Target, a polymerase nucleotidyl transferase domain-containing protein from Enterobacteriaceae: MMNLSVITEAVCDIILEHCLYGVRVYLFGSALKSIDEANDIDILIVGYVPDVILLRMKINKLQLILPIHLMIISDMEELELDFIENVGGRLLSF

Starting nanobody, numbered like the target from the first residue shown: QVQLQESGGGLVQAGGSLRLSCAASGTVYSIANAGWYRQAPGKEREFVAAITRGGDTNYADSVKGRFTISRDNAKNTVYLQMNSLKPEDTAVYYCAVMDLDEVTGYDRRYWGQGTQVTVSS

The predicted pose of the binder on its target:
């Protein structure tokens, strides 16, 4: 019943379709402990995103199944790398 | 625009406890992740604790088991309960929160001005 991996793949597909250059996508939070037991999905996107508001709208439509907590930050914020190191984010391949 | 006000710092003896509060005000849209950092004199700012929007927590190894981060979304406030304090915990403690900038669609980090914690031996 839980389709965390399906939701993660759908998010990555949307990001790939939307962003052509240089973004990194990290999974963090409770999903890193157990994908099957997570009650929400925490995602961090780092980089330039054309039409960020449209991307958020597309991903928001996936929340019918599971809450998605999306953060998007620019490349200019090297301080945000401390966030990934300190919370143990996992870089997604796609 | 978001403003953060920390409180709860002060002077305490080793082994004691303090509770820090960080209240967010202004045009707060929706606090995402939040955390506490600290900076001792002559040292770089270091991570202490973080809490996600969903309540998942992470701690620096030096404070695990002694410090607890929590949040009250109704009050837009983040807390740090600090137990079994050591002189090495002496620092200025800073609150940081991420909040959505509705104009750009990007999240931004806001910092408080800091609160001094001094642990005497």
């Amino acid at each position: 019943m839980m389709n965390l991996s399906v939701i993660t793949e759908a998010v990555c597909d949307i990001i790939l379709e939307h962003c052509l250059y240089g973004v990194r996508v990290y999974l963090f939070g409770s999903a890193l402990k157990s994908i099957d037991e997570a009650n929400d999905i925490d995602i961090l996107i780092v980089g330039y995103v054309p039409d960020v508001i449209l991307l958020r709208m597309k991903i928001n439509k996936l929340q019918l199944i599971l809450p998605i907590h999306l953060m998007i930050i620019s490349d200019m914020e090297e301080l945000e790398l401390d966030f990934i190191e300190n919370v143990g984010g996992r870089l997604l391949s796609f | 625009q978001v403003q953060l006000q920390e409180s709860g710092g002060g002077l305490v003896q080793a082994g004691g406890s303090l509770r820090l509060s960080c209240a967010a005000s202004g045009t707060v849209y929706s606090i995402a992740n939040a955390g506490w950092y600290r900076q001792a004199p002559g040292k770089e700012r270091e991570f202490v604790a973080a809490i996600t929007r969903g309540g998942d927590t992470n701690y620096a190894d030096s404070v695990k088991g002694r410090f607890t981060i929590s949040r009250d979304n109704a009050k837009n406030t983040v807390y740090l309960q600090m137990n079994s304090l050591k002189p090495e915990d002496t620092a200025v403690y800073y609150c940081a929160v991420m909040d959505l900038d509705e104009v750009t669609g990007y999240d931004r980090r806001y910092w408080g001005q800091g609160t001094q914690v001094t642990v005497s031996s």

Everything said here about structure or binding is computed; none of it has been measured in a laboratory.

## Leu100→Ser

The first parent is the starting nanobody itself. Leu100 sits in CDR3, where it makes only marginal contact with the target's Arg56. The edit swaps a bulky, greasy side chain for a small polar one.

Predicted affinity falls sharply, and the parent stays. The model no longer places the mutant reliably, so there are no new contacts to interpret. So slight a contact with Arg56 cannot explain so large a loss. Leu100 may matter in some way that the contacts do not show.

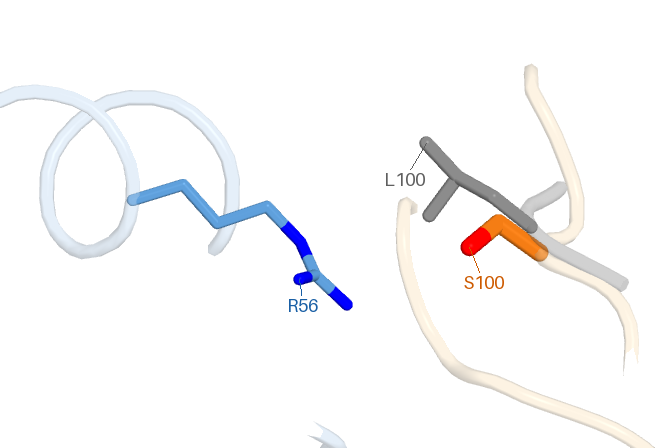
Leu100→Ser in close-up near the target's Arg56, with the old side chain in gray, the new one in orange and the target in blue. Throughout, dashed lines are the polar contacts of just the one model drawn; the discussion ignores those that don't recur across predictions.

## Gly54→Ala with Gly105→Asn

This mutant carries two edits. Gly54, in CDR2, lies at the edge of the target's Asp40. Gly105, in CDR3, uses its backbone to hydrogen-bond with the target's Arg56.

The mutant is expected to be a much weaker binder, and the parent is kept. Neither new residue has a dependable position in the model. Both edits add bulk where glycine had no side chain, and crowding is a plausible cause, but the pair cannot show which edit does the harm.

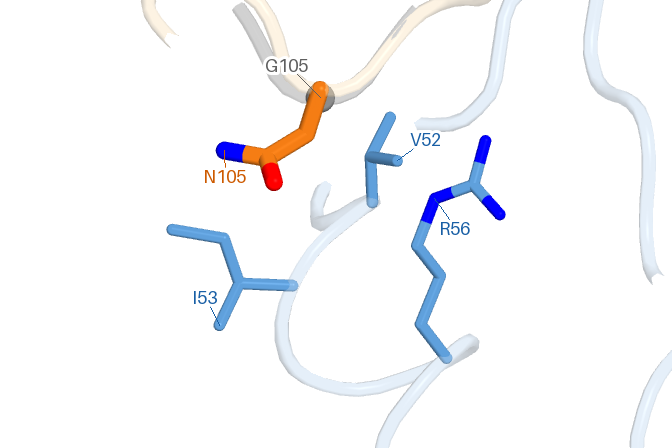
Gly105→Asn beside the target's Val52, Ile53 and Arg56.

## Tyr106→Leu with Asp107→Phe

Two neighbors in CDR3 change together. Tyr106 packs against the target's Val52, Ile72, Ile73 and Ser74, and its side chain hydrogen-bonds to the backbone of Val49. Asp107 forms a salt bridge with the target's Arg56, packs on Met71, and hydrogen-bonds to the backbone of Ile72 through both its side chain and its own backbone.

Predicted affinity decreases by a wide margin, so the parent does not change. The binding pose is lost along with any readable contacts. Leucine and phenylalanine are both nonpolar, so neither can replace the polar side-chain bonds. That probably contributes, though the two losses cannot be separated here.

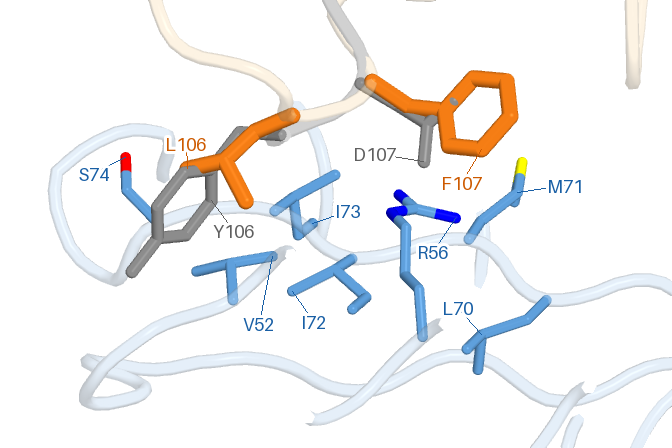
Tyr106→Leu and Asp107→Phe laid onto the parent's pose, near the target's Val52, Arg56, Leu70, Met71, Ile72, Ile73 and Ser74.

## Tyr106→Phe

Now Tyr106 changes alone. Phenylalanine keeps the aromatic ring and removes only the hydroxyl group, which in the parent accounts for the side-chain hydrogen bond to the backbone of the target's Val49.

Even so, predicted affinity falls a long way, and the parent remains in place. The mutant has no trustworthy pose. Because the edit is so small, the likeliest reason is the missing hydroxyl: the ring alone does not seem to be enough.

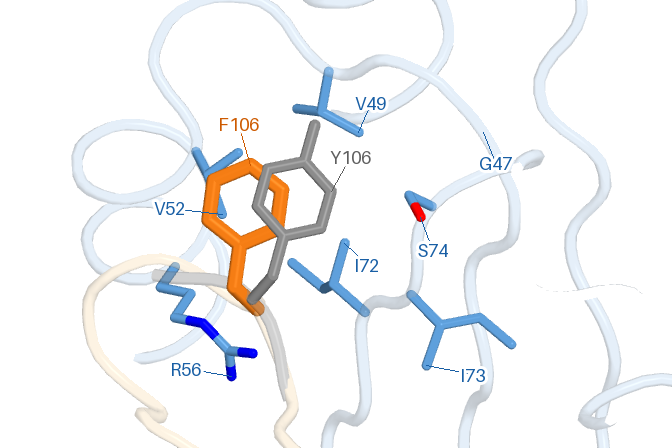
Tyr106→Phe laid onto the parent's pose, near the target's Gly47, Val49, Val52, Arg56, Ile72, Ile73 and Ser74.

## Tyr106→Val

The same tyrosine is again the only residue edited. Valine is still hydrophobic, which might seem to suit the target's Val52, Ile72 and Ile73, but it is much smaller and has neither ring nor hydroxyl.

This mutant, too, is expected to be a far weaker binder, and the parent carries on. The model gives no settled arrangement to examine. The result fits the previous one, since valine also lacks the hydroxyl, and it gives up much of the packing surface besides.

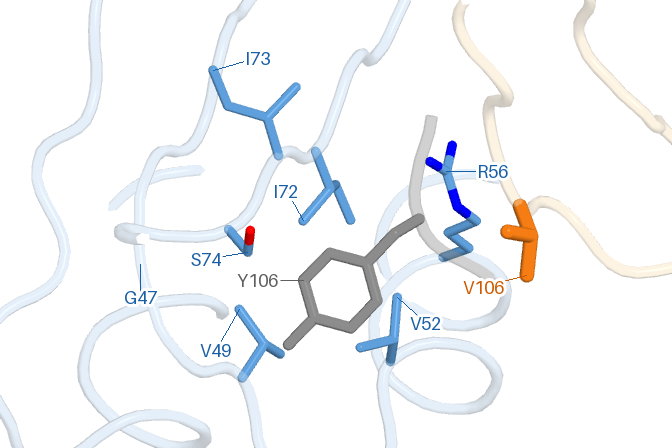
Tyr106→Val laid onto the parent's pose, near the target's Gly47, Val49, Val52, Arg56, Ile72, Ile73 and Ser74.

## Arg53→Leu with Thr104→Asn

Arg53, in CDR2, packs on the target's His69. Thr104, in CDR3, only grazes the target's Val52. The first edit removes a positive charge, and the second exchanges one polar residue for a somewhat larger one.

Predicted affinity drops heavily, leaving the parent as it was. No reliable contacts survive at either position. Arg53 has the target's acidic Asp40 and Asp42 in its neighborhood, so losing its charge may hurt, but the edit at Thr104 could share the blame.

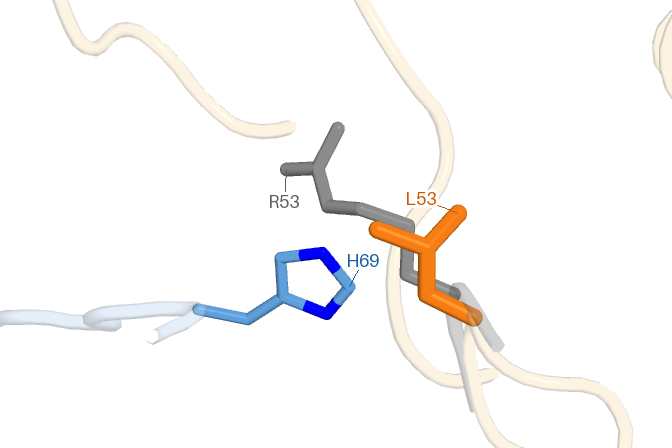
Arg53→Leu beside the target's His69.

## Asp56→Val with Tyr106→Asn

Asp56, in CDR2, packs on the target's Gly29 and forms a salt bridge with Lys33. Tyr106 plays the part already described, packing on the strand and bonding to the backbone of Val49. Valine has no charge, while asparagine is polar but small and not aromatic.

The mutant is predicted to bind much more weakly, and the parent stands. Its pose cannot be trusted. Losing the negative charge opposite Lys33 is one likely cause, and losing the tyrosine is another; the pair does not tell them apart.

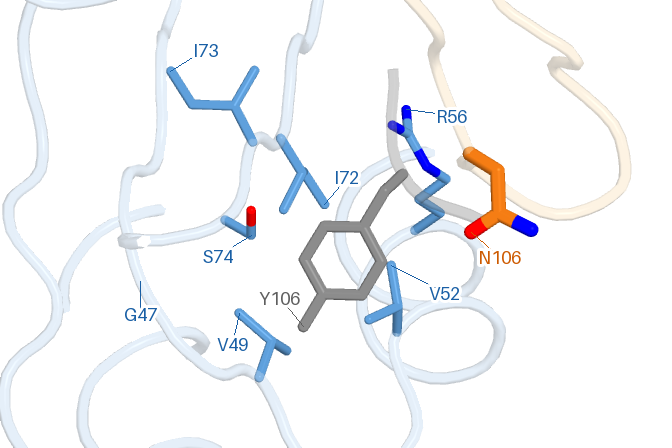
Tyr106→Asn laid onto the parent's pose, near the target's Gly47, Val49, Val52, Arg56, Ile72, Ile73 and Ser74.

## Met98→Leu with Arg109→Ala

Both edits are in CDR3. Met98 packs on the target's Met71. Arg109 forms a salt bridge with the target's Glu80, which the alanine cannot make.

Predicted affinity increases, and this mutant becomes the new parent, carrying Leu98 and Ala109. Leu98 now reaches the target's Leu81 and Phe83 as well as Met71. Ala109 packs on Glu77 and Leu81, and its backbone hydrogen-bonds to Glu77. Elsewhere, the binder's Tyr37 bonds to the backbone of Leu81, and Trp111 bonds to Glu80. The wider hydrophobic contact probably makes up for the lost salt bridge, but the two edits' shares remain unknown.

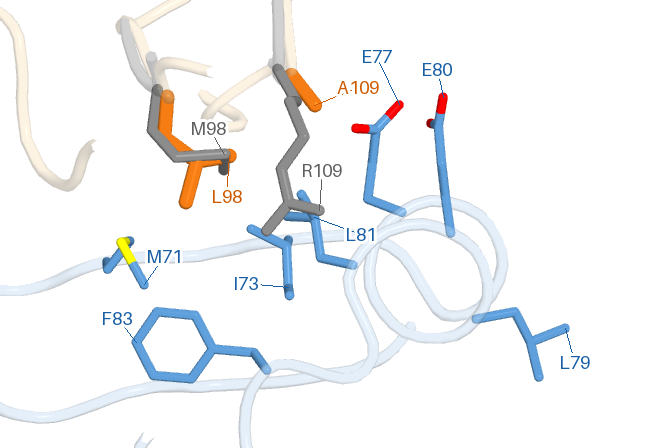
Met98→Leu and Arg109→Ala near the target's Met71, Ile73, Glu77, Leu79, Glu80, Leu81 and Phe83.

## Asp56→Gln with Tyr106→Ser

In the new parent, Asp56 keeps its salt bridge with the target's Lys33 and packs on Gly29, Ser30 and Lys33. Tyr106 still bonds to the backbone of Val49 and packs on Val52, Ile72 and Ile73. Glutamine is polar but neutral; serine has a hydroxyl but no ring.

Predicted affinity falls steeply, and the parent is retained. The model finds no dependable pose. Serine's hydroxyl sits on a far smaller side chain, so it is unlikely to stand in for tyrosine's, though the neutral residue at 56 may be just as damaging.

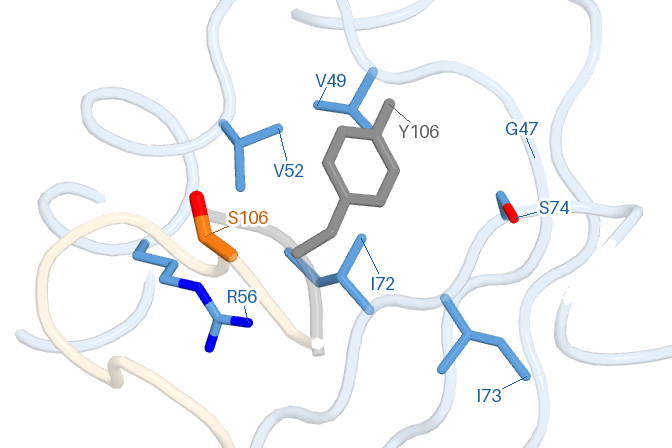
Tyr106→Ser laid onto the parent's pose, near the target's Gly47, Val49, Val52, Arg56, Ile72, Ile73 and Ser74.

## Asp56→Ser

Here Asp56 is edited alone, so its salt bridge with the target's Lys33 can be judged without a second change. Serine is small, polar and uncharged.

The mutant is expected to be a far weaker binder; the parent holds its place. Once more there is no reliable placement. With only one edit made, the loss of negative charge facing Lys33 is the natural explanation.

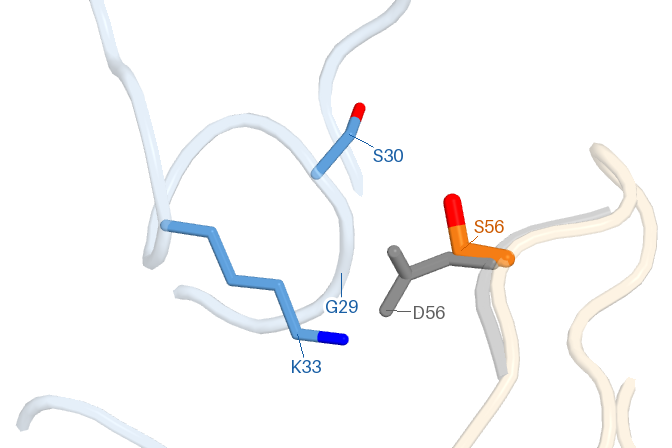
Asp56→Ser laid onto the parent's pose, near the target's Gly29, Ser30 and Lys33.

## Asp107→Asn

Asp107 pairs with the target's Arg56, packs on Met71 and bonds twice to the backbone of Ile72. Asparagine is almost the same size but carries no charge.

Predicted affinity decreases, clearly but less drastically than in the mutants whose pose is lost, and the parent is unchanged. Asn107 keeps the packing and both bonds to Ile72, and meets Arg56 through a hydrogen bond instead of a salt bridge. The missing charge is the likely reason. Asp56 also loses its salt bridge with Lys33 in this model, which may add to the cost.

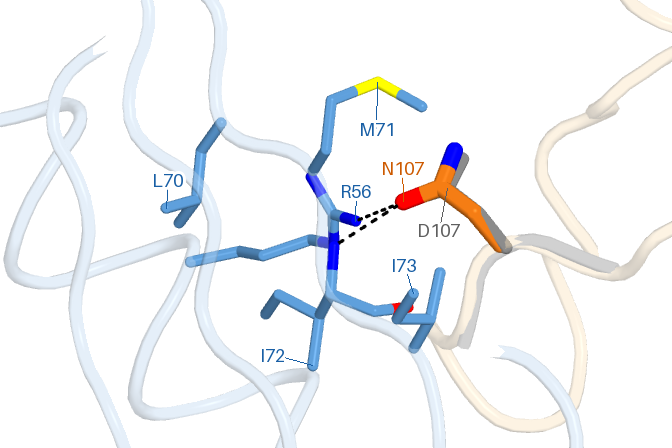
Asp107→Asn near the target's Arg56, Leu70, Met71, Ile72 and Ile73.

## Asn58→Ser with Arg108→Pro

Asn58, in CDR2, packs on the target's Val87 and hydrogen-bonds to its backbone through the side chain. Arg108, in CDR3, comes only just within reach of the target's Glu77.

Predicted affinity plummets, so the parent remains. Neither position can be read with confidence. Serine is shorter than asparagine and may not reach Val87, but the proline edit is an equally possible culprit.

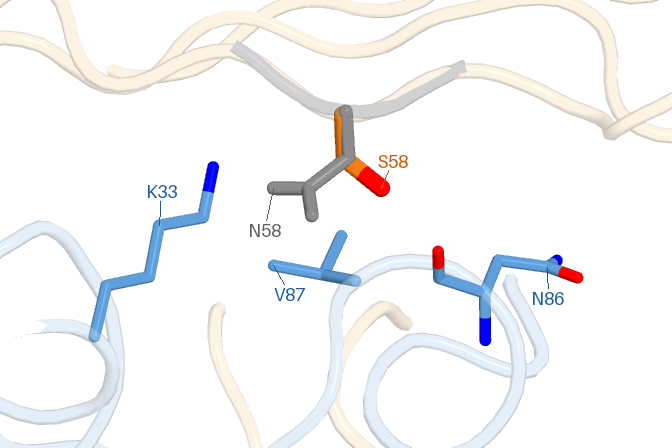
Asn58→Ser laid onto the parent's pose, near the target's Lys33, Asn86 and Val87.

## Leu98→Val with Asp107→Tyr

Leu98 packs on the target's Met71, Leu81 and Phe83. Asp107 holds Arg56 and the backbone of Ile72. Valine is a smaller hydrophobic residue; tyrosine is large, aromatic and uncharged.

The mutant is predicted to be a much weaker binder, and the parent is not replaced. This time the contacts are visible. Val98 only skims Met71 and Leu81, while Tyr107 keeps its packing on Met71 and its backbone bond to Ile72 but loses the salt bridge and the side-chain bond. Less hydrophobic reach and a missing charge both fit the drop, in unknown proportion.

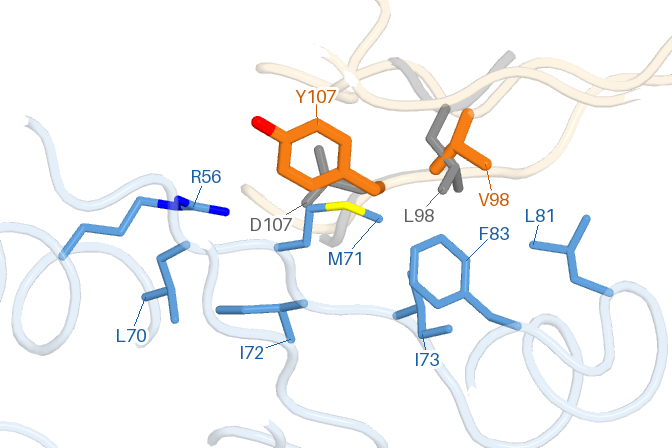
Leu98→Val and Asp107→Tyr near the target's Arg56, Leu70, Met71, Ile72, Ile73, Leu81 and Phe83.

## Leu98→Ile

Leu98 is now edited alone, from its place against the target's Met71, Leu81 and Phe83. Isoleucine has the same size and the same greasy character, but branches closer to the backbone.

Predicted affinity rises, and the mutant becomes the parent, with Ile98 and Ala109. Ile98 packs on the same three target residues. Arg53 gains a hydrogen bond to His69, while the binder's Ala32 and Asn33 lose their packing on Met71. These mixed changes do not clearly explain the gain; a better fit of the branched side chain is only a possibility.

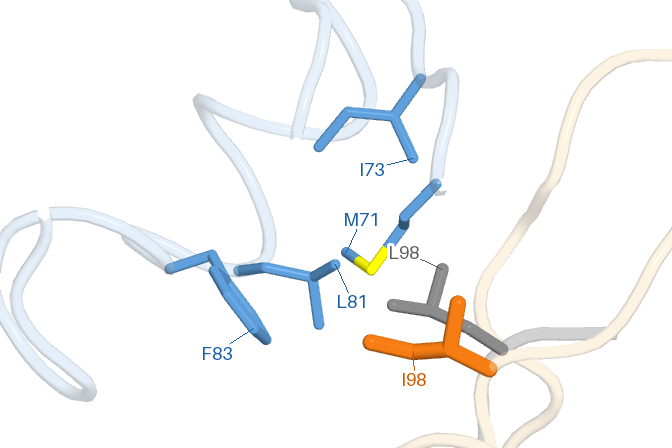
Leu98→Ile near the target's Met71, Ile73, Leu81 and Phe83.

## Ile98→Tyr with Ala109→Arg

Ile98 fills the hydrophobic patch of Met71, Leu81 and Phe83. Ala109 packs on Leu81 and bonds to Glu77 through its backbone. The edits bring in a large aromatic residue and a positive charge.

Predicted affinity falls dramatically, and the parent survives. Arg109 does form salt bridges with the target's Glu77 and Glu80, yet these do not rescue the mutant. Tyr98 loses Leu81, and the side-chain bonds from Tyr37 to Leu81 and from Asn58 to Val87 disappear. Tyrosine's bulk may disturb the patch, although the arginine could contribute.

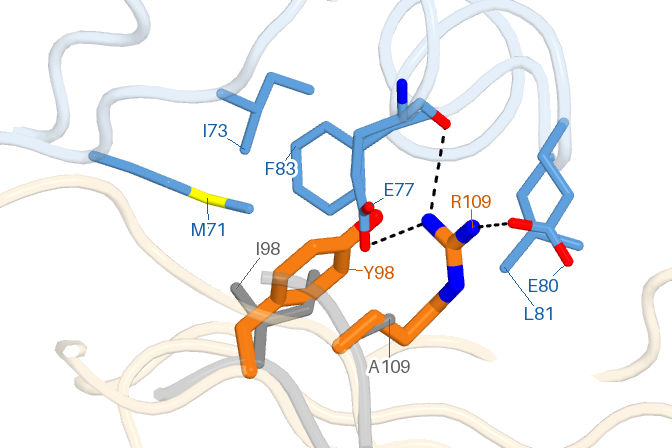
Ile98→Tyr and Ala109→Arg near the target's Met71, Ile73, Glu77, Glu80, Leu81 and Phe83.

## Asp56→Glu

Asp56 packs on the target's Gly29 and Lys33 and forms the salt bridge with Lys33. Glutamate keeps the negative charge on a longer side chain.

Predicted affinity is essentially unchanged, so the parent is kept. Glu56 packs on Gly29 and Ser30, but its salt bridge with Lys33 is gone. Meanwhile Arg53 gains salt bridges with Asp40 and Asp42 and gives up its bond to His69. The new charge pairs may offset the lost one.

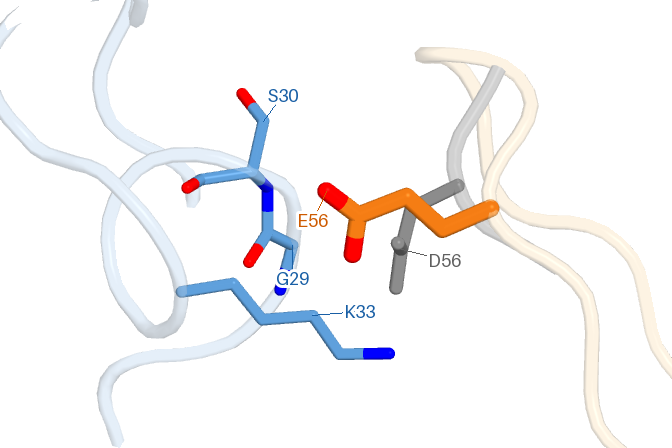
Asp56→Glu near the target's Gly29, Ser30 and Lys33.

The best design overall is therefore the parent with Met98→Ile and Arg109→Ala, which is predicted to bind far more strongly than the starting nanobody: QVQLQESGGGLVQAGGSLRLSCAASGTVYSIANAGWYRQAPGKEREFVAAITRGGDTNYADSVKGRFTISRDNAKNTVYLQMNSLKPEDTAVYYCAVIDLDEVTGYDRAYWGQGTQVTVSS

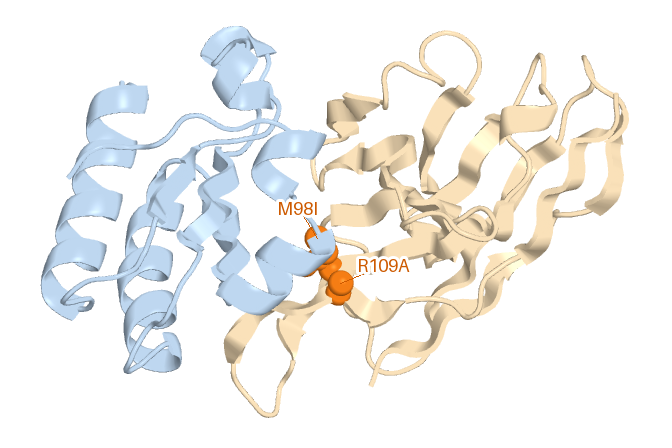
The whole final complex, with the target in pale blue, the binder in pale orange, and the side chains that differ from the start, Ile98 and Ala109, as orange spheres.

## What this target wants from a binder

The predictions favor a CDR3 that combines a precise polar grip with a compact hydrophobic contact. Position 106 wants tyrosine, with both ring and hydroxyl: phenylalanine and valine each fail alone, and no replacement tried there succeeds. Position 107 wants aspartate, whose charge faces the target's Arg56; even asparagine costs affinity.

At 98, a medium-sized, branched hydrophobic residue suits Met71, Leu81 and Phe83. Isoleucine is favored over leucine, while valine and tyrosine look poor, though each was tried only alongside another edit. Alanine at 109 belongs to the best design, but its own contribution was never isolated, and arginine's salt bridges there did not guarantee a better binder.

In CDR2, position 56 wants a negative charge near Lys33: aspartate and glutamate are predicted to be equivalent, whereas serine fails alone. Keeping Arg53 and Asn58 is prudent, as is keeping Gly54 and Gly105, but the evidence for all four comes from paired edits. Leu100 also deserves caution, since its replacement by serine is costly for reasons the contacts leave open.